Target, an EthD domain-containing protein from Actinomycetes: MPKGVLLVESRPSSPDRLDEFNKWYEEVHIPEVLALEGFVSARRLRPLDGDGPIVTIYDVDGEDLGAVASGLSSAARNGAFTWSDSMQMDPPPAMRFLEETPER

Starting binder, an antibody Fv: VH: EVQLVQSGAEVKKPGESLKISCKGSGYTFTFYALGWVRQMPGKGLEWMGDILVGLSIAYYSEKFKVQVTISADKSISTAYLQWSSLKASDTAMYYCARPGRKKGKLEYYWGQGTLVTVSS VL: DIVMTQTPLSLSVTPGQPASISCRSSQSVLAANGRNLLHWYLQKPGQSPQLLIYEGSNRAEGVPDRFSGSGSGTDFTLKISRVEAEDVGVYYCMQIYSLTFTFGQGTKVEIK

Here is the predicted structure of the unmutated complex.
Amino acid sequence: MPKGVLLVESRPSSPDRLDEFNKWYEEVHIPEVLALEGFVSARRLRPLDGDGPIVTIYDVDGEDLGAVASGLSSAARNGAFTWSDSMQMDPPPAMRFLEETPER
Amino acid sequence: EVQLVQSGAEVKKPGESLKISCKGSGYTFTFYALGWVRQMPGKGLEWMGDILVGLSIAYYSEKFKVQVTISADKSISTAYLQWSSLKASDTAMYYCARPGRKKGKLEYYWGQGTLVTVSS
Amino acid sequence: DIVMTQTPLSLSVTPGQPASISCRSSQSVLAANGRNLLHWYLQKPGQSPQLLIYEGSNRAEGVPDRFSGSGSGTDFTLKISRVEAEDVGVYYCMQIYSLTFTFGQGTKVEIK
């Protein structure tokens, strides 16, 4: 089956809210995303140098990765997620869907 | 308390432009989608489209995608529905709506509606 | 677009009697995670719509337990166990499965 990732870069709304942001992201947001069709697993990464956004990588899998991406959009638009104002939205999280290149 | 307050009724002529608004309060405006629903006189509800406010990405039903523009101004927590050239068939009630989830339960908040009348 | 078909389009009910409204989709709205991506709304006369049932069977906050939703995939039913005067209005189903959401035609419920 086609495989890929959703790469998300996000920040806390302020440095003193980092723990609140991480707790919400891990305990609330990730489970809500993983409940969607095609989202298999998630892991979070922080910059080694301490600067920059937190990176969340979702492994995605499905017959049509475009449909997986569309499902995320539909879910967000229909109130599927419980949000926290501990996440910065100006600028908003950066998101990219990426597909795995063919193996040789 | 979450509230959506829409702009007042409009009486317009065919060919005129129009921009109606929906102002959100009592929540973080940029986290939620805000949608627009049309109801023609004596008819049912039609989903027109919505906007993911924080990302400034609008989605449209096929019926409406070339007829209207959906936008938002984050600085004043306001979403817009806009026509460049109104037709008589645009006479309708227009609602904004904000779906969301609180403690796992879906909730919907609706504006009070904006009546648009287009006649010569 | 997914077509949502409601039956009946109009319903006249004696107070205290049950009512049943059917909604059928042109394709399944059941997500792989087992959630039915379909909601029910009520629009009372002169009012904005309000959410009644979400994801096929879950009552929204503040909705009386005389309202219930059932069904899966393509066939859904809204039931009112005992119709009251305040239940008068138009009931709509809506799918949120595809990128383009769609409503059913509506079912008008009246008290006779």

The site centres on a target helix carrying S70, S73 and R77 and the following loop, from N78 to M89. Target R77 forms a salt bridge with VH D50, while target N78 sits between the two antibody chains. To either side, VH F31 lies against target W83 and its neighbours, and CDR-L1 reaches target A35 and E37.

Binder residues are marked VH or VL and numbered sequentially along each chain. All structures and effects of replacements are computational predictions, not measurements. Each mutant is made from and compared with the baseline, the best design so far.

Q: What does VL L99Y do in CDR-L3?

A: Predicted affinity is about the same. Tyrosine keeps leucine's contact with target S70 and its backbone hydrogen bond to target R77. It adds a hydrogen bond to the backbone of target A67, without evident benefit, so leucine stays.

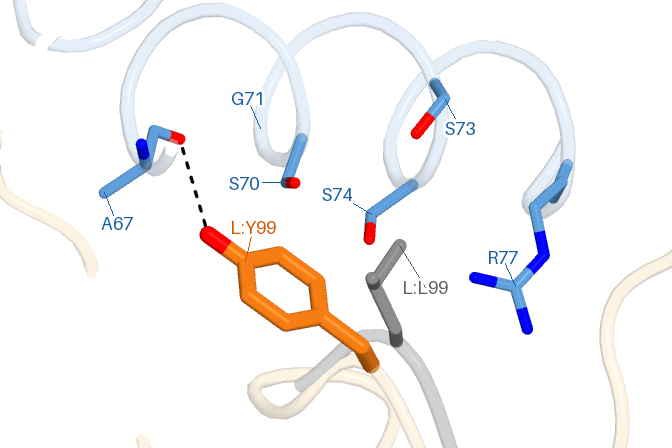
VL L99Y, with the old side chain gray, the new one orange and target residues, including A67, S70 and R77, blue. In every panel, a dashed line is a polar contact in that particular model; some don't hold up in repeat predictions, and the text doesn't count them.

Q: How does VH F31R, in CDR-H1, compare?

A: The modelled interaction hardly changes in strength. Phenylalanine rests against target W83, S84, D85, M87 and M89. Arginine keeps the backbone hydrogen bond to W83 and some packing, and bonds to the backbones of S84, D85 and M87. These polar contacts may simply offset the lost ring. The baseline stands.

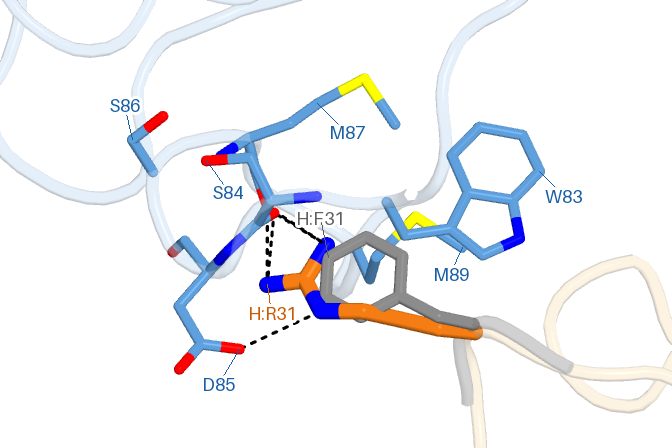
VH F31R beside target W83, S84, D85, M87 and M89.

Q: What follows from VH Y59D in CDR-H2?

A: Predicted affinity is far lower, and the mutant is dropped. Tyrosine hydrogen-bonds to target S73 and lies against both S73 and R77. The mutant cannot be placed reliably, so its contacts are unknown, but a short, charged aspartate probably cannot cover the helix as the ring does.

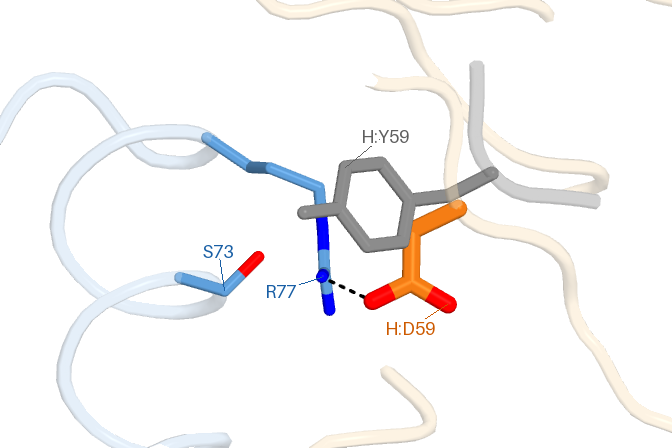
VH Y59D with target S73 and R77.

Q: And VH D50Y, in the same CDR?

A: The modelled interaction gets much weaker, so aspartate stays. Tyrosine cannot supply its salt bridge to target R77. This mutant's position is also uncertain, leaving lost charge pairing and crowding by the ring as plausible causes only.

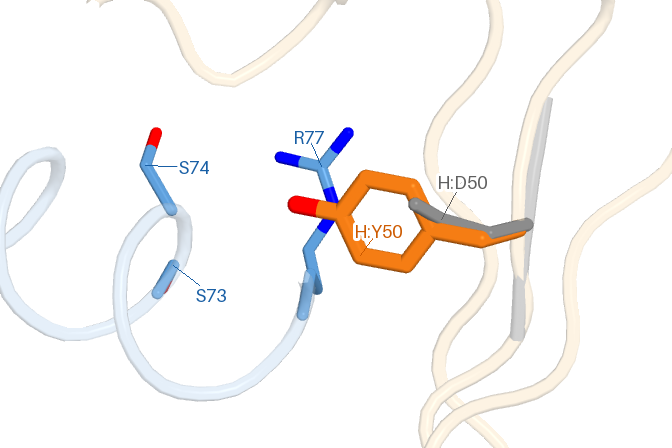
VH D50Y laid onto the earlier design's pose, with target S73, S74 and R77.

Q: What is the effect of VL N33M in CDR-L1?

A: Predicted affinity holds level, and the baseline is unchanged. Methionine still touches target A35 but gives up asparagine's hydrogen bond to its backbone, suggesting that this bond contributes little.

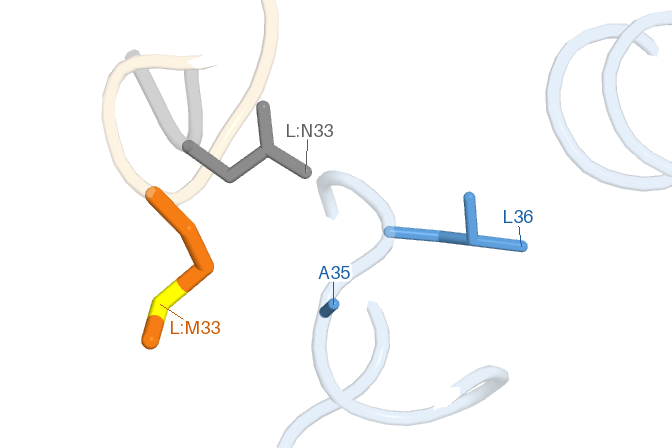
VL N33M near target A35 and L36.

Q: How does VL S98T, in CDR-L3, fare?

A: The modelled interaction is about as strong as before. Serine and threonine both only graze target S74, so the extra methyl group seems to have little to do. VH F31 loses contact with target M87 at no apparent cost. Serine stays.

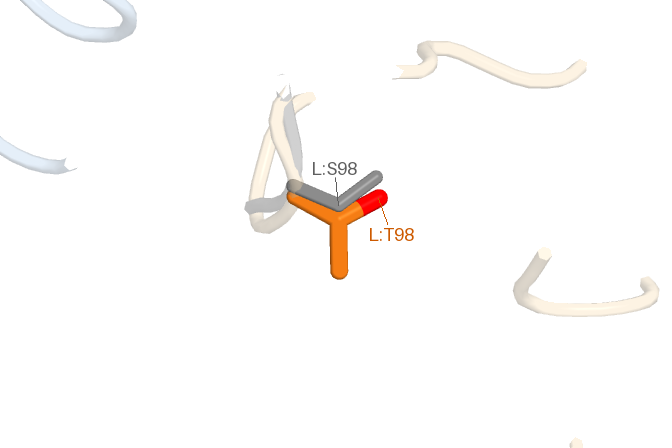
VL S98T, with no target residue close enough to be drawn.

Q: What happens with VH L55V in CDR-H2?

A: There is no real change in predicted affinity, and leucine is retained. It only brushes target P92, P93 and M95, so presumably little is sacrificed when the shorter valine makes no lasting contact. VH F31 again loses touch with target M87.

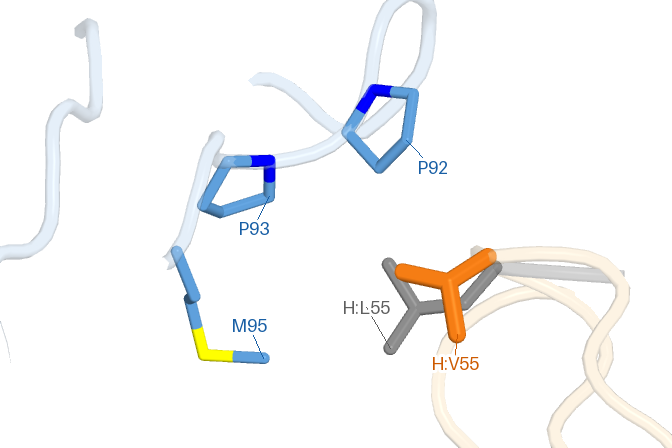
VH L55V with target P92, P93 and M95.

Q: What does VL I96M do in CDR-L3?

A: Predicted affinity is far higher, and this mutant becomes the baseline. Like isoleucine, methionine lies against target N78, but its backbone now also hydrogen-bonds to that residue. An unbranched, flexible side chain may let N78 settle closer to the VL main chain. The gain comes even though VH R101 stops packing against target A80.

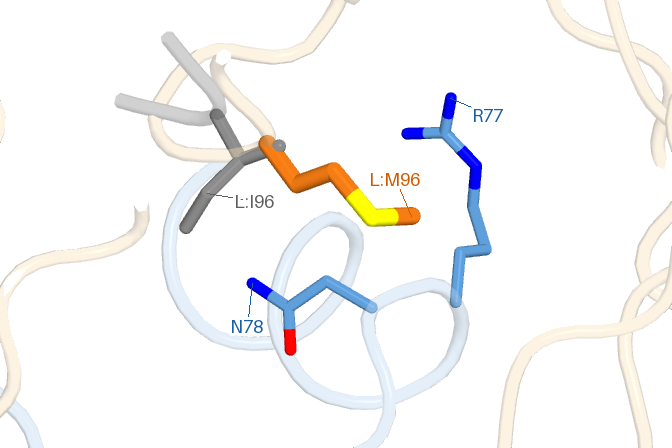
VL I96M beside target R77 and N78.

Q: With VL M96 in place, how does VH R101S in CDR-H3 compare?

A: The modelled interaction gets weaker, so arginine stays. Arginine touches target G79 and hydrogen-bonds to its backbone, whereas serine only skims target G79, F81 and T82, probably being too short to make that bond. VH L106 also loses contact with G79.

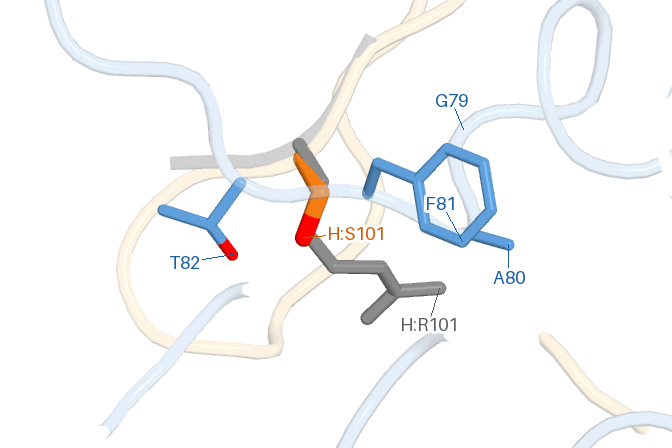
VH R101S with target G79, A80, F81 and T82.

Q: What comes of VH F31W?

A: Predicted affinity is lower, and the mutant is set aside. Tryptophan keeps phenylalanine's contacts with target W83, S84, D85 and M89, so these do not explain the drop. Elsewhere, VH R101 gains contact with target F81, but VH L55 leaves target P92 and VL S98 loses the backbone hydrogen bond to target S74 that it makes in the current baseline. The larger ring may nudge the wider interface.

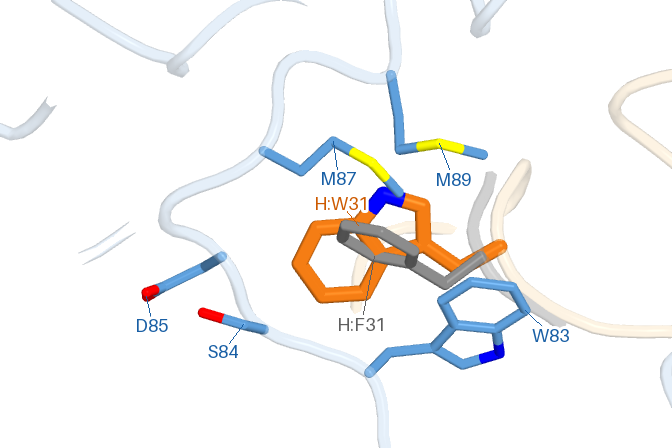
VH F31W with target W83, S84, D85, M87 and M89.

Q: How about VL L99E?

A: The modelled interaction keeps roughly its strength, and the baseline stands. Glutamate gives up leucine's contact with target S70 but retains the backbone hydrogen bond to target R77. VH Y59 no longer packs against target S73, and VL S98 loses its bond to target S74. Since leucine, tyrosine and glutamate fare alike, the backbone seems to matter more here than the side chain.

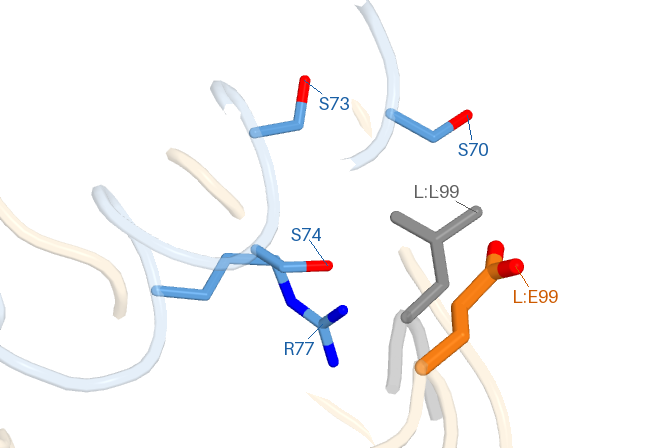
VL L99E near target S70, S73, S74 and R77.

Q: What is the result of VH F31M?

A: The modelled interaction gets stronger, and the replacement joins VL I96M in the baseline. Methionine keeps the backbone hydrogen bond to target W83 and the packing against W83 and M89, while shedding contacts with target S84 and D85. No new contact explains the gain. A slim, nonpolar chain may suit these two hydrophobic partners better than bulky phenylalanine, bulkier tryptophan or charged arginine.

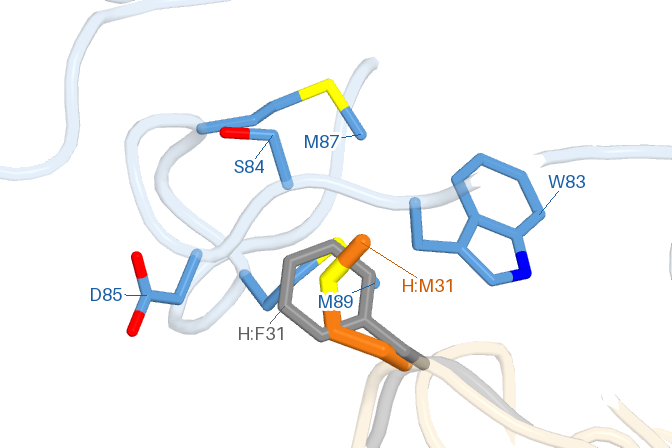
VH F31M beside target W83, S84, D85, M87 and M89.

Q: What does VH P99D do in CDR-H3?

A: Predicted affinity is much lower, so proline stays. Proline only lightly touches target R77, N78 and G79. Aspartate forms a salt bridge with R77, but the binder shifts. VH T28 now meets target M89, and VL R35 and VL L37 meet target N78. Meanwhile, VH M31 loses its bond to target W83, VH L55 leaves target P92 and VH L106 leaves target G79. Proline's rigidity may hold a loop shape on which the original fit depends.

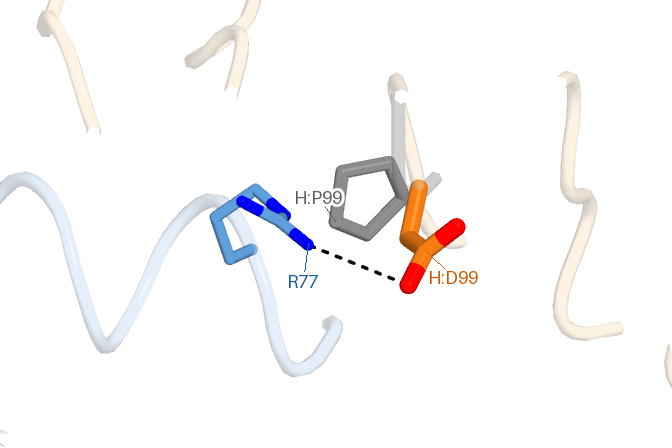
VH P99D and target R77, with the old binder laid onto the new pose.

Q: How does VL S98N compare?

A: Predicted affinity is essentially unchanged, and serine is kept. Both residues hydrogen-bond to target S74 through their backbone, which probably explains why the side chain makes little difference.

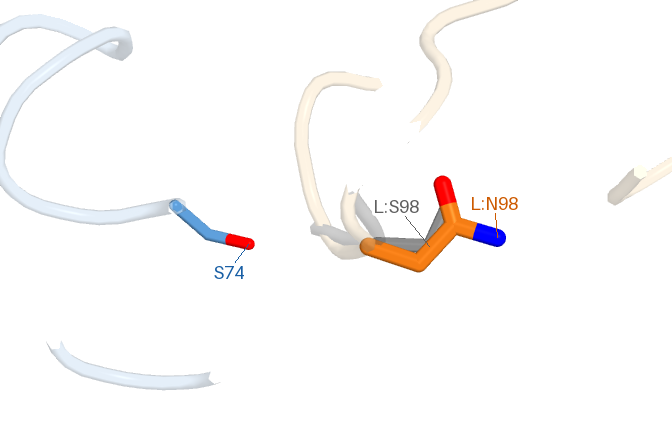
VL S98N beside target S74.

Q: What follows from VH L55Y?

A: Predicted affinity is higher, and the replacement is carried into the baseline. Leucine contacts only target P92, whereas tyrosine spans target P92, P93 and M95 and hydrogen-bonds to the backbone of P93. Aromatic rings stack well on prolines, and tyrosine appears to cover a patch that leucine only partly reaches and valine misses.

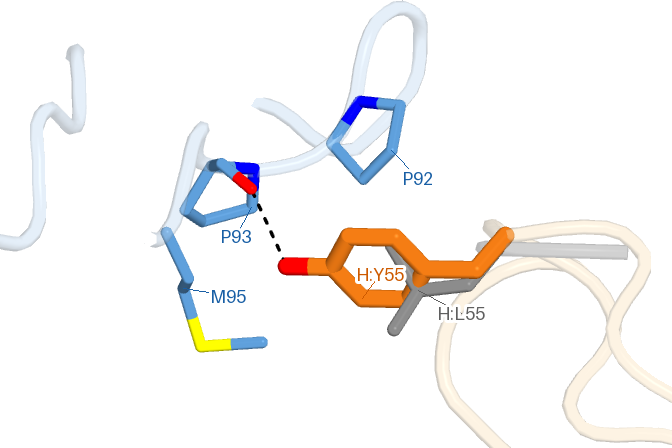
VH L55Y with target P92, P93 and M95.

Q: What happens with VH R101Y?

A: The modelled interaction gets far weaker, and arginine is retained. Tyrosine rests against target G79 without arginine's hydrogen bond to its backbone. VH Y55 also loses its bond to target P93, VH L106 its contact with G79, and VL N33 its contact with target A35. Together with the serine mutant, this suggests that the position needs a long, flexible hydrogen-bond donor.

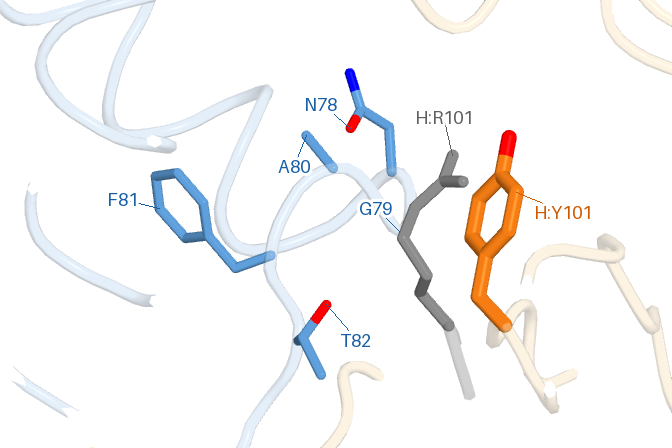
VH R101Y near target N78, G79, A80, F81 and T82.

The best design overall is VL I96M + VH F31M + VH L55Y, with a confidently modelled interface and far higher predicted affinity than the start.

Its sequence: VH: EVQLVQSGAEVKKPGESLKISCKGSGYTFTMYALGWVRQMPGKGLEWMGDILVGYSIAYYSEKFKVQVTISADKSISTAYLQWSSLKASDTAMYYCARPGRKKGKLEYYWGQGTLVTVSS VL: DIVMTQTPLSLSVTPGQPASISCRSSQSVLAANGRNLLHWYLQKPGQSPQLLIYEGSNRAEGVPDRFSGSGSGTDFTLKISRVEAEDVGVYYCMQMYSLTFTFGQGTKVEIK

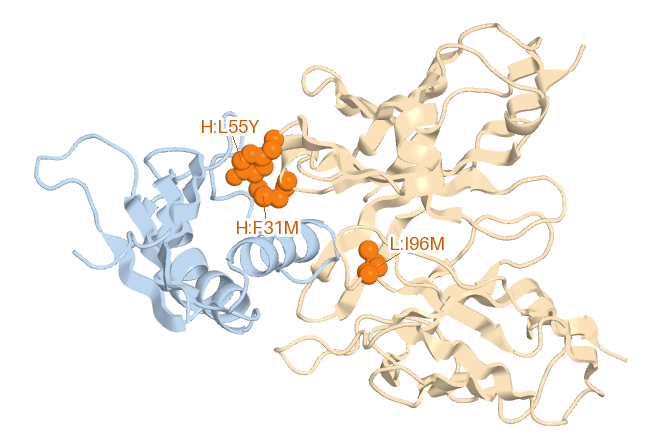
The whole final complex, with the target pale blue, the binder pale orange and the side chains that differ from the start as orange spheres.

Against this target, the predictions favor a binder built around target R77 and N78: an acidic VH D50 to pair with R77, an aromatic VH Y59 against the helix, and a flexible, nonpolar methionine at VL 96 beside N78. Around that core they favor arginine at VH 101 to reach the backbone of target G79, methionine at VH 31 against target W83 and M89, and tyrosine at VH 55 across target P92, P93 and M95. VL 33, 98 and 99 tolerate the replacements tried.

The predictions argue against tyrosine at VH 50, aspartate at VH 59, tryptophan at VH 31, and serine or tyrosine at VH 101. They also favor keeping VH P99, where an added salt bridge does not appear to make up for a disturbed fit.